# Antibody Fv variants against large ribosomal subunit protein bL33m

The antibody Fv covered a surface of large ribosomal subunit protein bL33m made mostly of β-strands, where basic side chains lie among hydrophobic ones. All structures and binding outcomes described here were computed, and none was measured experimentally.

Target sequence: MFLTVVNLAKKAKSKYILVRMVSEAGTGCSYNIKRLRLQDKLVMLSYDRIVKQKVLFKEHKKICSV

Starting design: VH: QVQLVQSGAEVKKPGASVKVSCKGSGYTFTDHTIHWVRQAPGQRLEWIGEIDPKDGRAYYNQKFKGRVTLTVDISASTAYMELSSLRSEDTAVYYCAREETDEDPMDPIAVWGQGTLVTVSS VL: DVVMTQSPLSLPVTPGEPASISCRSSQSLRVSEDVNLLNWYLQKPGQSPQLLIYGASNRYSGVPDRFSGSGSGTDFTLKISRVEAEDVGVYYCMQDNYDPYTFGQGTKVEIK

Folding the sequences together gives this model.
């Protein structure tokens, strides 16, 4: 029985995190992407379906560890 | 010990503005996002927005965009929420709240200020 | 906006008995196989909200183990195995997956 495996993972920091990227065009468009926990916050050029062009998306928040 | 202490109650007339402060202590202020949430009497909690103290970037509930401004003063470890063009329906208790960081699996909003009652009376 | 719907809205309980509160979201809160962005808060009379459960099932530090959360996707449950007098107040579910973040209407738990 692995009664402590999940609980022990809480003590060790995950290598990767899931983060939310949000459109700088102010449209509310977003997507989630995995990155290394110790990596700098992301800035990416991505398609925004509301303004129908590529715009900057900036990392908004950490969603969870993966 | 982590604590958020808010400014005192305010009474305002319609059309005025209010600025509520939220001083954080017992932690590294720039490591944790600050959220603002309000609760009108007898109503559910309503999220206003959030600000990352590290870069000053704010995200707003669209319902309040144009009337609310979130700022921080890093040197004072203090976040501010300013709400303009006040109406009677803005009467509520306004809370600041702080996210955890490096929590597994995620960083919930966990530490709350004591609340600031803002009364807008005509 | 994602609508959070709680049931029941009023829950009179006898101390020592279990209680169960349901929360349903209008959109899935699941971001991965076992990660759901659903939180539970308690607001005791005259107090600020306090976090009980985050990520559907994770008990926050210092929260008694009589509180547990379960569910995924759109349907979630908070359970109190044995209600104590200090557990009275209004319980809120909250989603932090979609902008704007939204709360349920609350479930008032009181001693009968």
């Amino acid at each position: 029985m692995f009664l402590t495996v999940v609980n022990l993972a809480k003590k060790a920091k995950s290598k990767y995190i899931l983060v939310r990227m949000v459109s700088e065009a102010g449209t509310g468009c977003s997507y989630n992407i995995k990155r290394l926990r110790l990596q700098d916050k992301l800035v990416m050029l991505s398609y925004d379906r509301i303004v129908k062009q590529k715009v900057l998306f900036k990392e908004h928040k950490k969603i969870c560890s993966v | 010990q982590v604590q958020l202490v808010q400014s005192g109650a305010e009474v305002k007339k319609p059309g005025a503005s209010v600025k509520v402060s939220c001083k954080g202590s017992g932690y590294t202020f720039t490591d944790h996002t600050i959220h603002w949430v309000r609760q009108a009497p007898g109503q559910r909690l309503e999220w206003i927005g959030e600000i990352d103290p590290k870069d000053g970037r704010a995200y707003y509930n669209q319902k309040f965009k144009g009337r609310v401004t979130l700022t921080v003063d890093i040197s004072a470890s203090t976040a501010y929420m300013e709400l303009s063009s006040l109406r009677s329906e803005d009467t509520a208790v306004y809370y600041c709240a702080r996210e955890e960081t490096d929590e597994d699996p995620m960083d919930p909003i966990a530490v709350w200020g004591q609340g600031t009652l803002v009364t807008v009376s005509s | 906006d994602v609508v959070m719907t709680q049931s029941p809205l009023s829950l009179p309980v006898t101390p020592g008995e279990p209680a169960s509160i349901s929360c349903r979201s209008s959109q899935s809160l699941r971001v991965s196989e076992d990660v759901n962005l659903l939180n539970w808060y308690l607001q005791k009379p005259g107090q600020s909200p306090q976090l009980l459960i985050y990520g559907a099932s994770n008990r926050y530090s210092g929260v008694p183990d009589r509180f547990s959360g379960s569910g995924s996707g759109t349907d979630f449950t908070l359970k109190i195995s044995r209600v104590e007098a200090e557990d009275v107040g209004v319980y809120y579910c909250m989603q932090d997956n979609y902008d704007p973040y939204t709360f349920g209407q609350g479930t008032k738990v009181e001693i009968k």

Binder residues are marked HC (heavy chain) or LC (light chain), and unmarked residues belong to the target. Numbering runs sequentially along each chain and follows no antibody scheme.

At the start, CDR-H2 lay against Val22, Glu24, Lys58 and His60, while CDR-H3 followed the strand from Lys62 to Ser65. CDR-L1 covered Leu18, Ile63 and Cys64, and CDR-L3 reached Arg20 and Lys61. Each variant was built from, and compared with, the best design so far, called the working design.

## HC P105L

With HC P105L in CDR-H3, the Fv was expected to be a much weaker binder than the starting design, which was retained. HC Pro105 had formed a main-chain hydrogen bond with the backbone of Ser65, whereas the leucine variant could not be placed reliably on the target. Proline restricts backbone rotation, so it may have helped to shape the loop.

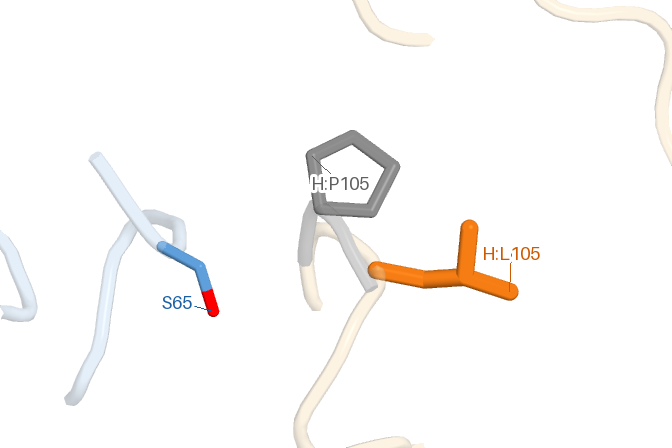
HC P105L is shown beside target Ser65, with the old side chain in gray, the new one in orange and the target residue in blue. Here and below, any dashes link polar atoms that lie close in one sampled model; the description keeps to bonds found in a majority of the models.

## HC R57N + LC D99L

Combining HC R57N in CDR-H2 with LC D99L in CDR-L3 was expected to give a stronger binder, and this became the working design. HC Arg57 had formed a salt bridge with Glu24 while lying against the similarly charged Lys58; the asparagine only grazed Lys58. LC Asp99 had lacked a lasting contact, but the leucine rested against His60. HC Glu99 also gained a salt bridge to Lys61, and the backbone hydrogen bond of LC Asp96 moved from Lys61 to Arg20. The new packing plausibly helped, although this variant did not separate the mutations.

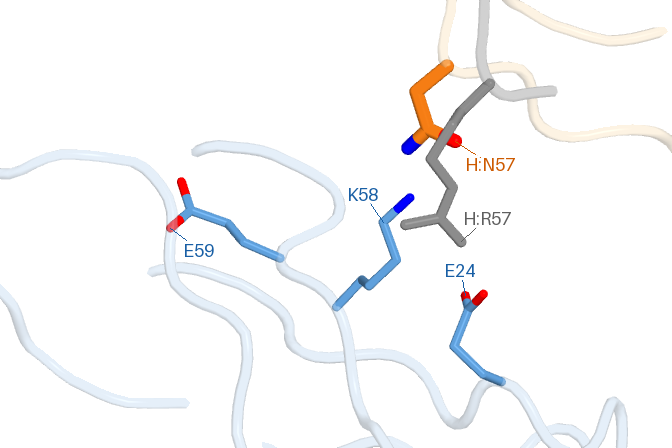
HC R57N is shown with target Glu24, Lys58 and Glu59.

## LC Y98P

The CDR-L3 variant LC Y98P was expected to be a stronger binder and was carried forward. The tyrosine had only brushed Arg20, and the proline made no persistent contact. Neighbouring LC Leu99 gained packing against Arg20, while packing was lost between HC Glu50 and His60 and between LC Val31 and Ile63. The benefit was probably indirect, perhaps from a stiffer loop that positioned the leucine.

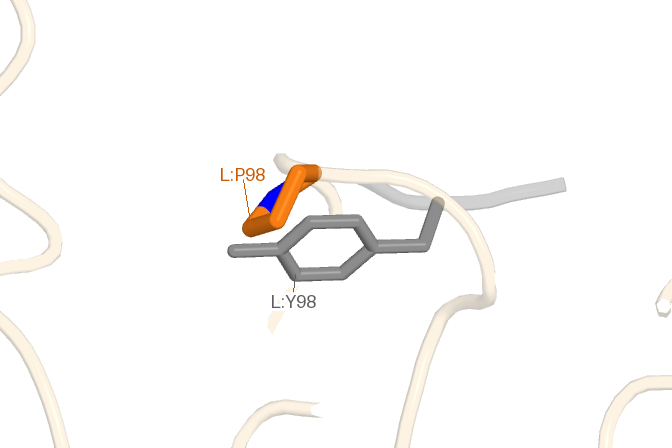
The site of LC Y98P is shown, with no target residue near enough to be drawn.

## HC D104S

A weaker binder was expected from HC D104S in CDR-H3, and the mutation was set aside. The aspartate had hydrogen-bonded to Ser65, whereas the new serine found no regular partner. Serine can also form hydrogen bonds, but it may have lacked the reach or charge that suited this position.

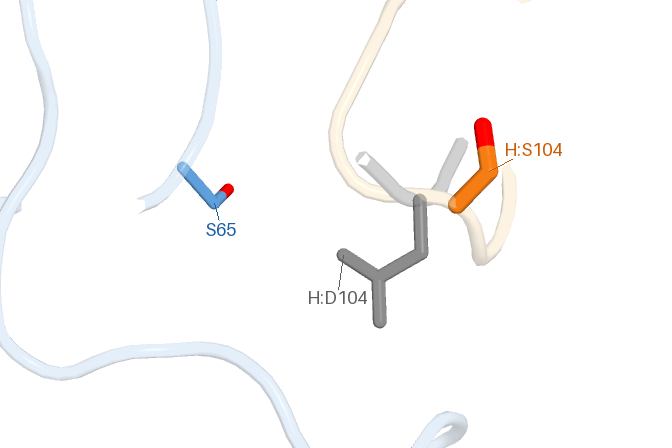
HC D104S is shown next to target Ser65.

## HC E103D

Shortening the adjacent acidic residue with HC E103D left predicted binding about the same, so the working design kept its glutamate. That residue had made only glancing contact with Lys62, and the aspartate made no consistent contact. With the charge preserved, there was apparently little to lose.

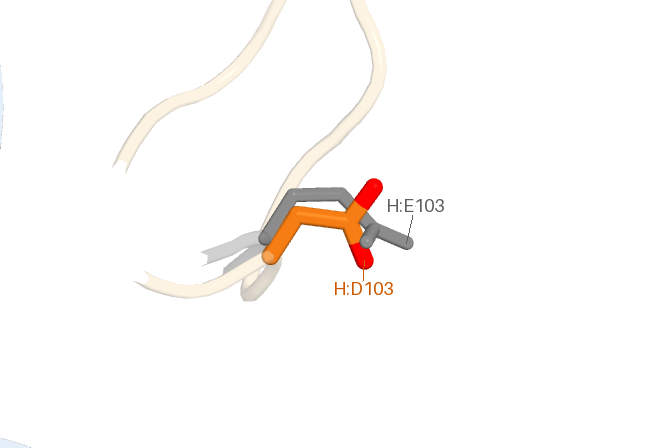
HC E103D is shown without target residues, none being close enough to draw.

## LC Y101R

LC Y101R in CDR-L3 was expected to make neither a stronger nor a weaker binder and was not adopted. The tyrosine had packed against Arg20 and hydrogen-bonded to it; the arginine instead brought positive charge near Arg20 and Lys61. CDR-H3 contacts also changed. HC Asp104 took over contacts with Cys64 and the Ser65 backbone from HC Met106 and HC Pro105, and Lys62 exchanged its salt bridge with HC Asp107 for a backbone hydrogen bond from HC Glu103. This rearrangement may have offset the charge repulsion.

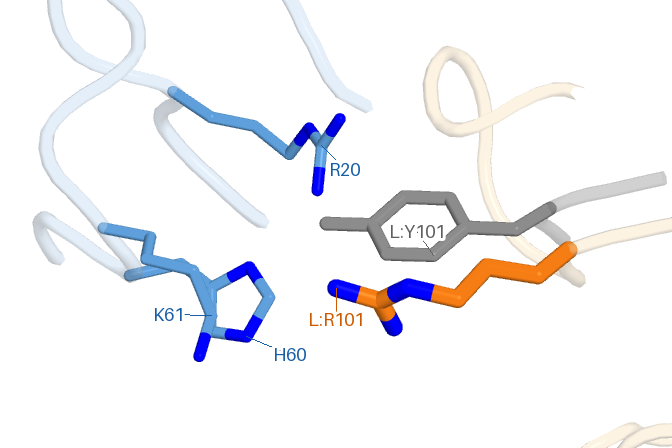
LC Y101R is shown among target Arg20, His60 and Lys61.

## HC M106F

The CDR-H3 variant HC M106F was expected to be a weaker binder and was dropped. Methionine had lain against Cys64, but phenylalanine settled against no target residue. A new salt bridge from HC Asp104 to Arg37 and packing of HC Pro105 against Ser65 did not compensate. A rigid ring probably fitted beside this strand less readily than a flexible side chain.

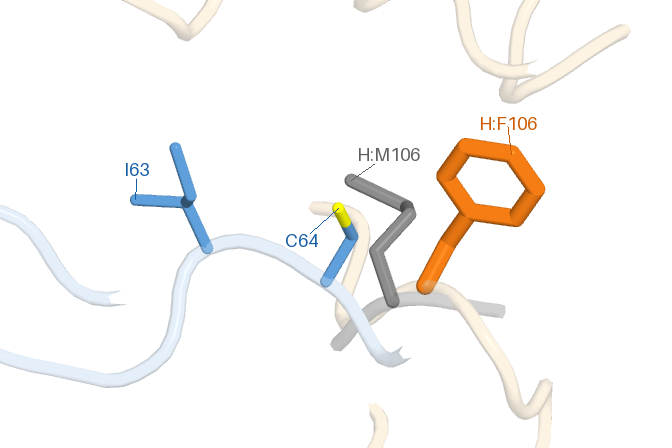
HC M106F is shown with target Ile63 and Cys64.

## HC N57R

Returning arginine to CDR-H2 with HC N57R was expected to yield a stronger binder, which became the working design. Where asparagine had skimmed Lys58, arginine restored the salt bridge with Glu24, apparently outweighing the nearby positive charge of Lys58. In CDR-H3, HC Asp104 gained contacts with Cys64 and the Ser65 backbone, and HC Met106 exchanged Cys64 for Arg20. The HC Pro105 backbone bond to Ser65 and the HC Asp107 salt bridge to Lys62 were lost. The result suggested that LC D99L had supplied the benefit of the earlier pair.

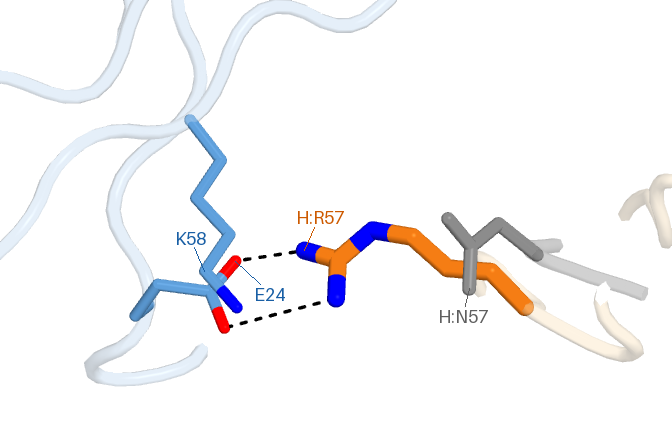
HC N57R is shown with target Glu24 and Lys58.

## HC D104S + LC D96T

Together, HC D104S and the CDR-L3 mutation LC D96T were expected to produce a weaker binder, and neither was kept. HC Asp104 had packed against Cys64 and hydrogen-bonded to both the backbone and side chain of Ser65; serine preserved none of this. LC Thr96 maintained the backbone bond to Arg20. The HC mutation was the likelier cause, since it had also been unfavorable alone.

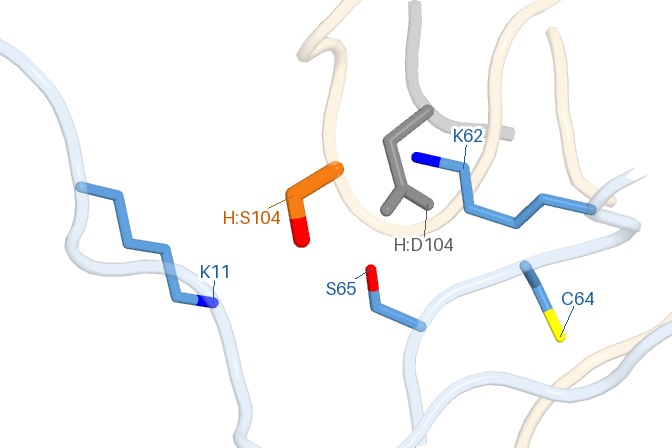
HC D104S is shown with target Lys11, Lys62, Cys64 and Ser65.

## HC T33V

The CDR-H1 variant HC T33V was expected to bind about as well as the working design, which stayed in place. Threonine and valine are similar in shape, and each only brushed Lys61. The hydroxyl group therefore seemed to contribute little.

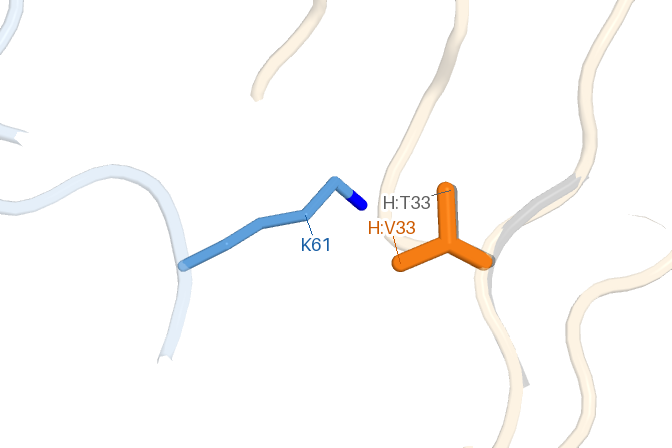
HC T33V is shown near target Lys61.

## LC L99V

A much weaker binder was expected from LC L99V, so the leucine was retained. It had packed against Val22 and His60, whereas valine merely grazed Arg20. Elsewhere, HC Asp104 lost Cys64 and the Ser65 backbone, and HC Met106 lost Arg20. New polar contacts from the HC to Lys41, Lys13 and Ser65 did not make up the difference. Hydrophobicity alone appeared insufficient here: valine is shorter and branches nearer the backbone, and it probably could not reach the same patch.

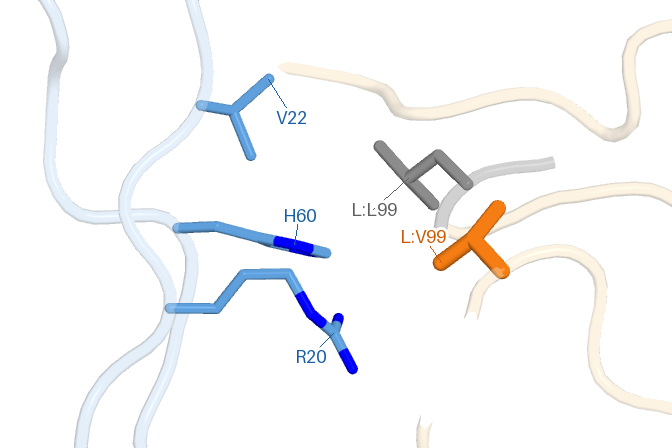
LC L99V is shown with target Arg20, Val22 and His60.

## HC D104G + LC L37G

The variant carrying HC D104G in CDR-H3 and LC L37G in CDR-L1 was expected to be a much weaker binder and was discarded. The hold of HC Asp104 on Cys64 and Ser65 gave way to faint contact with Lys62 and Ser65, and the packing of LC Leu37 against Ile63 disappeared. HC Met106 also lost its packing against Arg20 and Lys61 and its backbone bond with Ile63, although polar contacts formed elsewhere. Glycine removes the side chain and loosens the backbone, so either mutation, or both, could have been responsible.

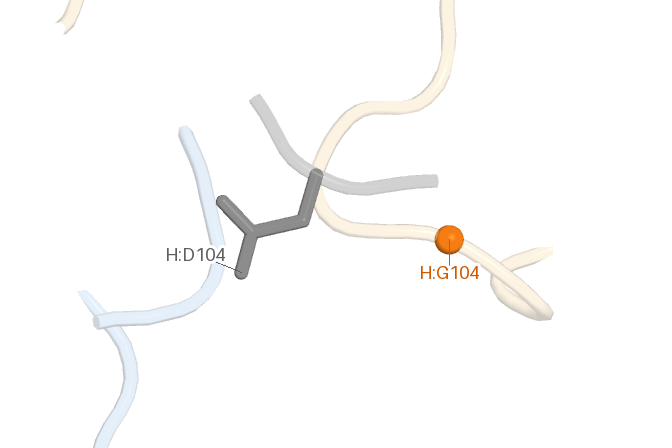
HC D104G is shown with the old binder superimposed on the new pose and no target residue close enough to draw.

## HC Y59T

HC Y59T in CDR-H2 was expected to make the Fv a much weaker binder, and the tyrosine stayed. Its ring had covered Val22 and His60, while threonine scarcely reached His60. The binder shifted on the target, and HC Arg57 engaged His60 as HC Glu50 lost its hydrogen bond there. HC Asp104 also lost Cys64 and the Ser65 backbone. The broad aromatic side chain thus seemed to anchor the pose, on the same patch that LC Leu99 occupied.

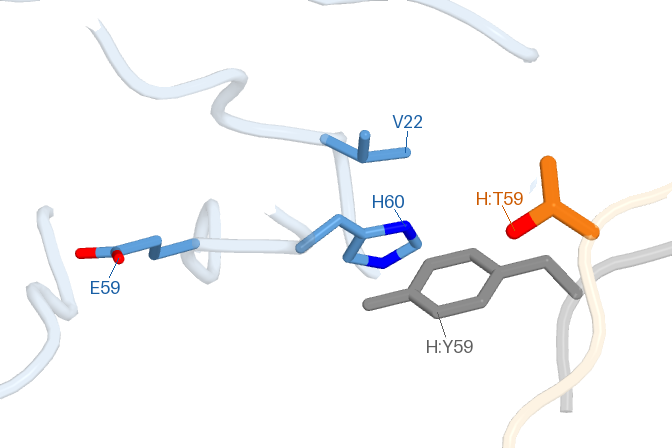
HC Y59T is shown with target Val22, Glu59 and His60.

## HC P105E + LC N97Y

Pairing HC P105E in CDR-H3 with LC N97Y in CDR-L3 was expected to give a weaker binder, leaving the working design unchanged. HC Pro105 had lightly touched Ile63 and Cys64; the glutamate formed salt bridges with Lys13 and Arg37 and hydrogen bonds with Lys62 and Ser65. LC Tyr97 kept the asparagine's backbone bond to Arg20 and added contacts with Leu18 and Asn32. However, the pose moved, and HC Asp104 lost its hold on Cys64 and Ser65. That loss may have outweighed the gains, but the contacts did not settle the cause or assign it to either mutation.

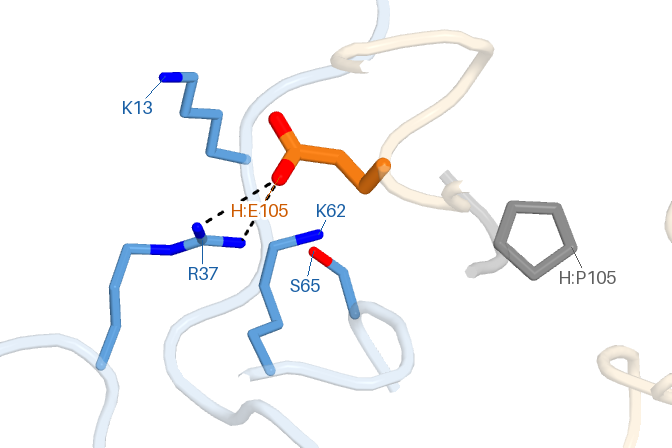
HC P105E is shown with target Lys13, Arg37, Lys62 and Ser65, with the old binder superimposed on the new pose.

## LC D96S

No appreciable change in binding was expected from LC D96S, and it was not carried forward. Serine made the same backbone hydrogen bond to Arg20 as aspartate, while neighbouring LC Asn97 switched from a backbone to a side-chain bond with that residue. Reliance on the main chain probably explained the tolerance, consistent with the bond surviving in LC Thr96.

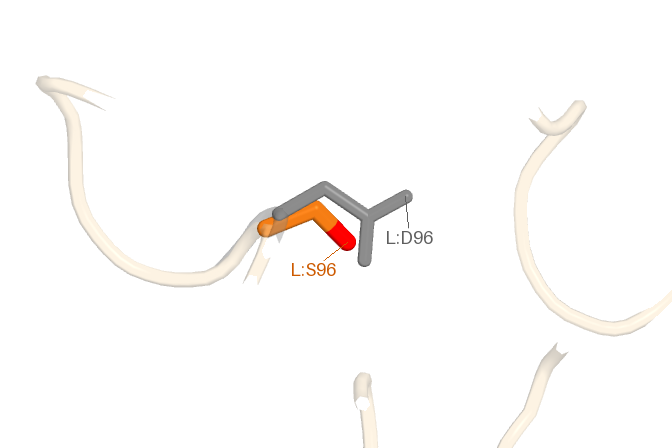
The site of LC D96S is shown, with no target residue near enough to appear.

## HC R57E + HC M106D

The variant with HC R57E and HC M106D was expected to be a weaker binder and was not retained. HC Glu57 formed a salt bridge with Lys58, but now placed negative charge near Glu24, the arginine's former partner. HC Met106 had packed against Arg20, Lys61 and Ile63 and bonded to the Ile63 backbone; the aspartate only skimmed Ile63. HC Gln62 gained a bond to the Thr27 backbone, while HC Asp104 lost Cys64 and LC Leu99 lost Val22. Although the mutations were not separated, added negative charge seemed a poor substitute for specific pairing and packing, even on a basic target.

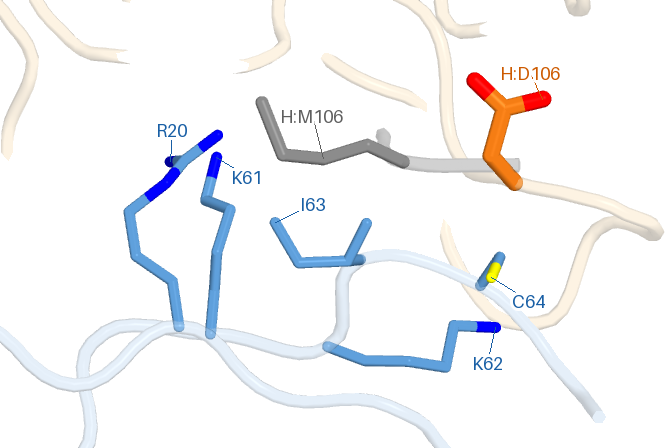
HC M106D is shown with target Arg20, Lys61, Lys62, Ile63 and Cys64.

## Final design: LC Y98P + LC D99L

The best design overall was the one obtained with HC N57R. Because that mutation restored the original arginine, only LC Y98P + LC D99L distinguished it from the start. It was expected to be a much stronger binder than the starting design, and its interface was predicted with moderate confidence.

Final design: VH: QVQLVQSGAEVKKPGASVKVSCKGSGYTFTDHTIHWVRQAPGQRLEWIGEIDPKDGRAYYNQKFKGRVTLTVDISASTAYMELSSLRSEDTAVYYCAREETDEDPMDPIAVWGQGTLVTVSS VL: DVVMTQSPLSLPVTPGEPASISCRSSQSLRVSEDVNLLNWYLQKPGQSPQLLIYGASNRYSGVPDRFSGSGSGTDFTLKISRVEAEDVGVYYCMQDNPLPYTFGQGTKVEIK

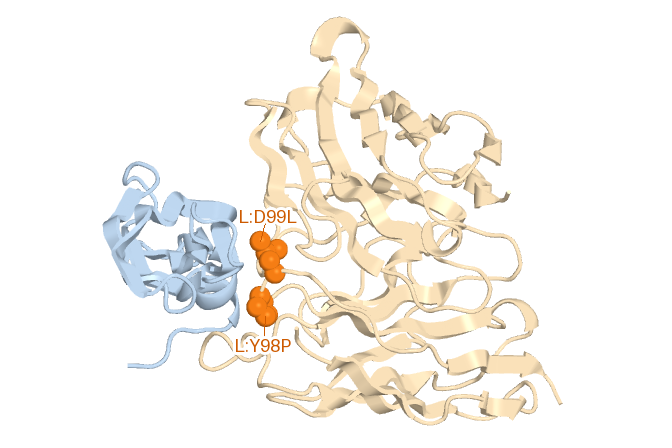
The whole final complex is shown with the target in pale blue, the binder in pale orange and the side chains that differ from the start as orange spheres.

## What the predictions favored

The predictions favored large side chains over target Val22 and His60: an aromatic ring at HC Tyr59 and an aliphatic chain of sufficient reach at LC Leu99, with LC Pro98 beside it. Along the target's C-terminal strand, they favored a carboxylate at HC Asp104 for Ser65, a constrained backbone at HC Pro105, and a flexible hydrophobic chain at HC Met106 against Arg20, Lys61 and Ile63. A positive charge at HC Arg57 suited Glu24.

In the final model, hydrophobic LC Val31, LC Val35 and LC Leu37 covered Leu18, Ile63 and Cys64, and acidic HC Glu50 and HC Glu99 paired with Lys61, although none of these was mutated alone. HC Thr33, HC Glu103, LC Asp96 and LC Tyr101 each tolerated a substitution without benefit.

The predictions argued against shortening the residues over Val22 and His60, removing the HC Asp104 carboxylate, or replacing HC Pro105 with leucine or HC Met106 with phenylalanine. They also gave no support to adding acidic residues for new salt bridges at the expense of the established packing.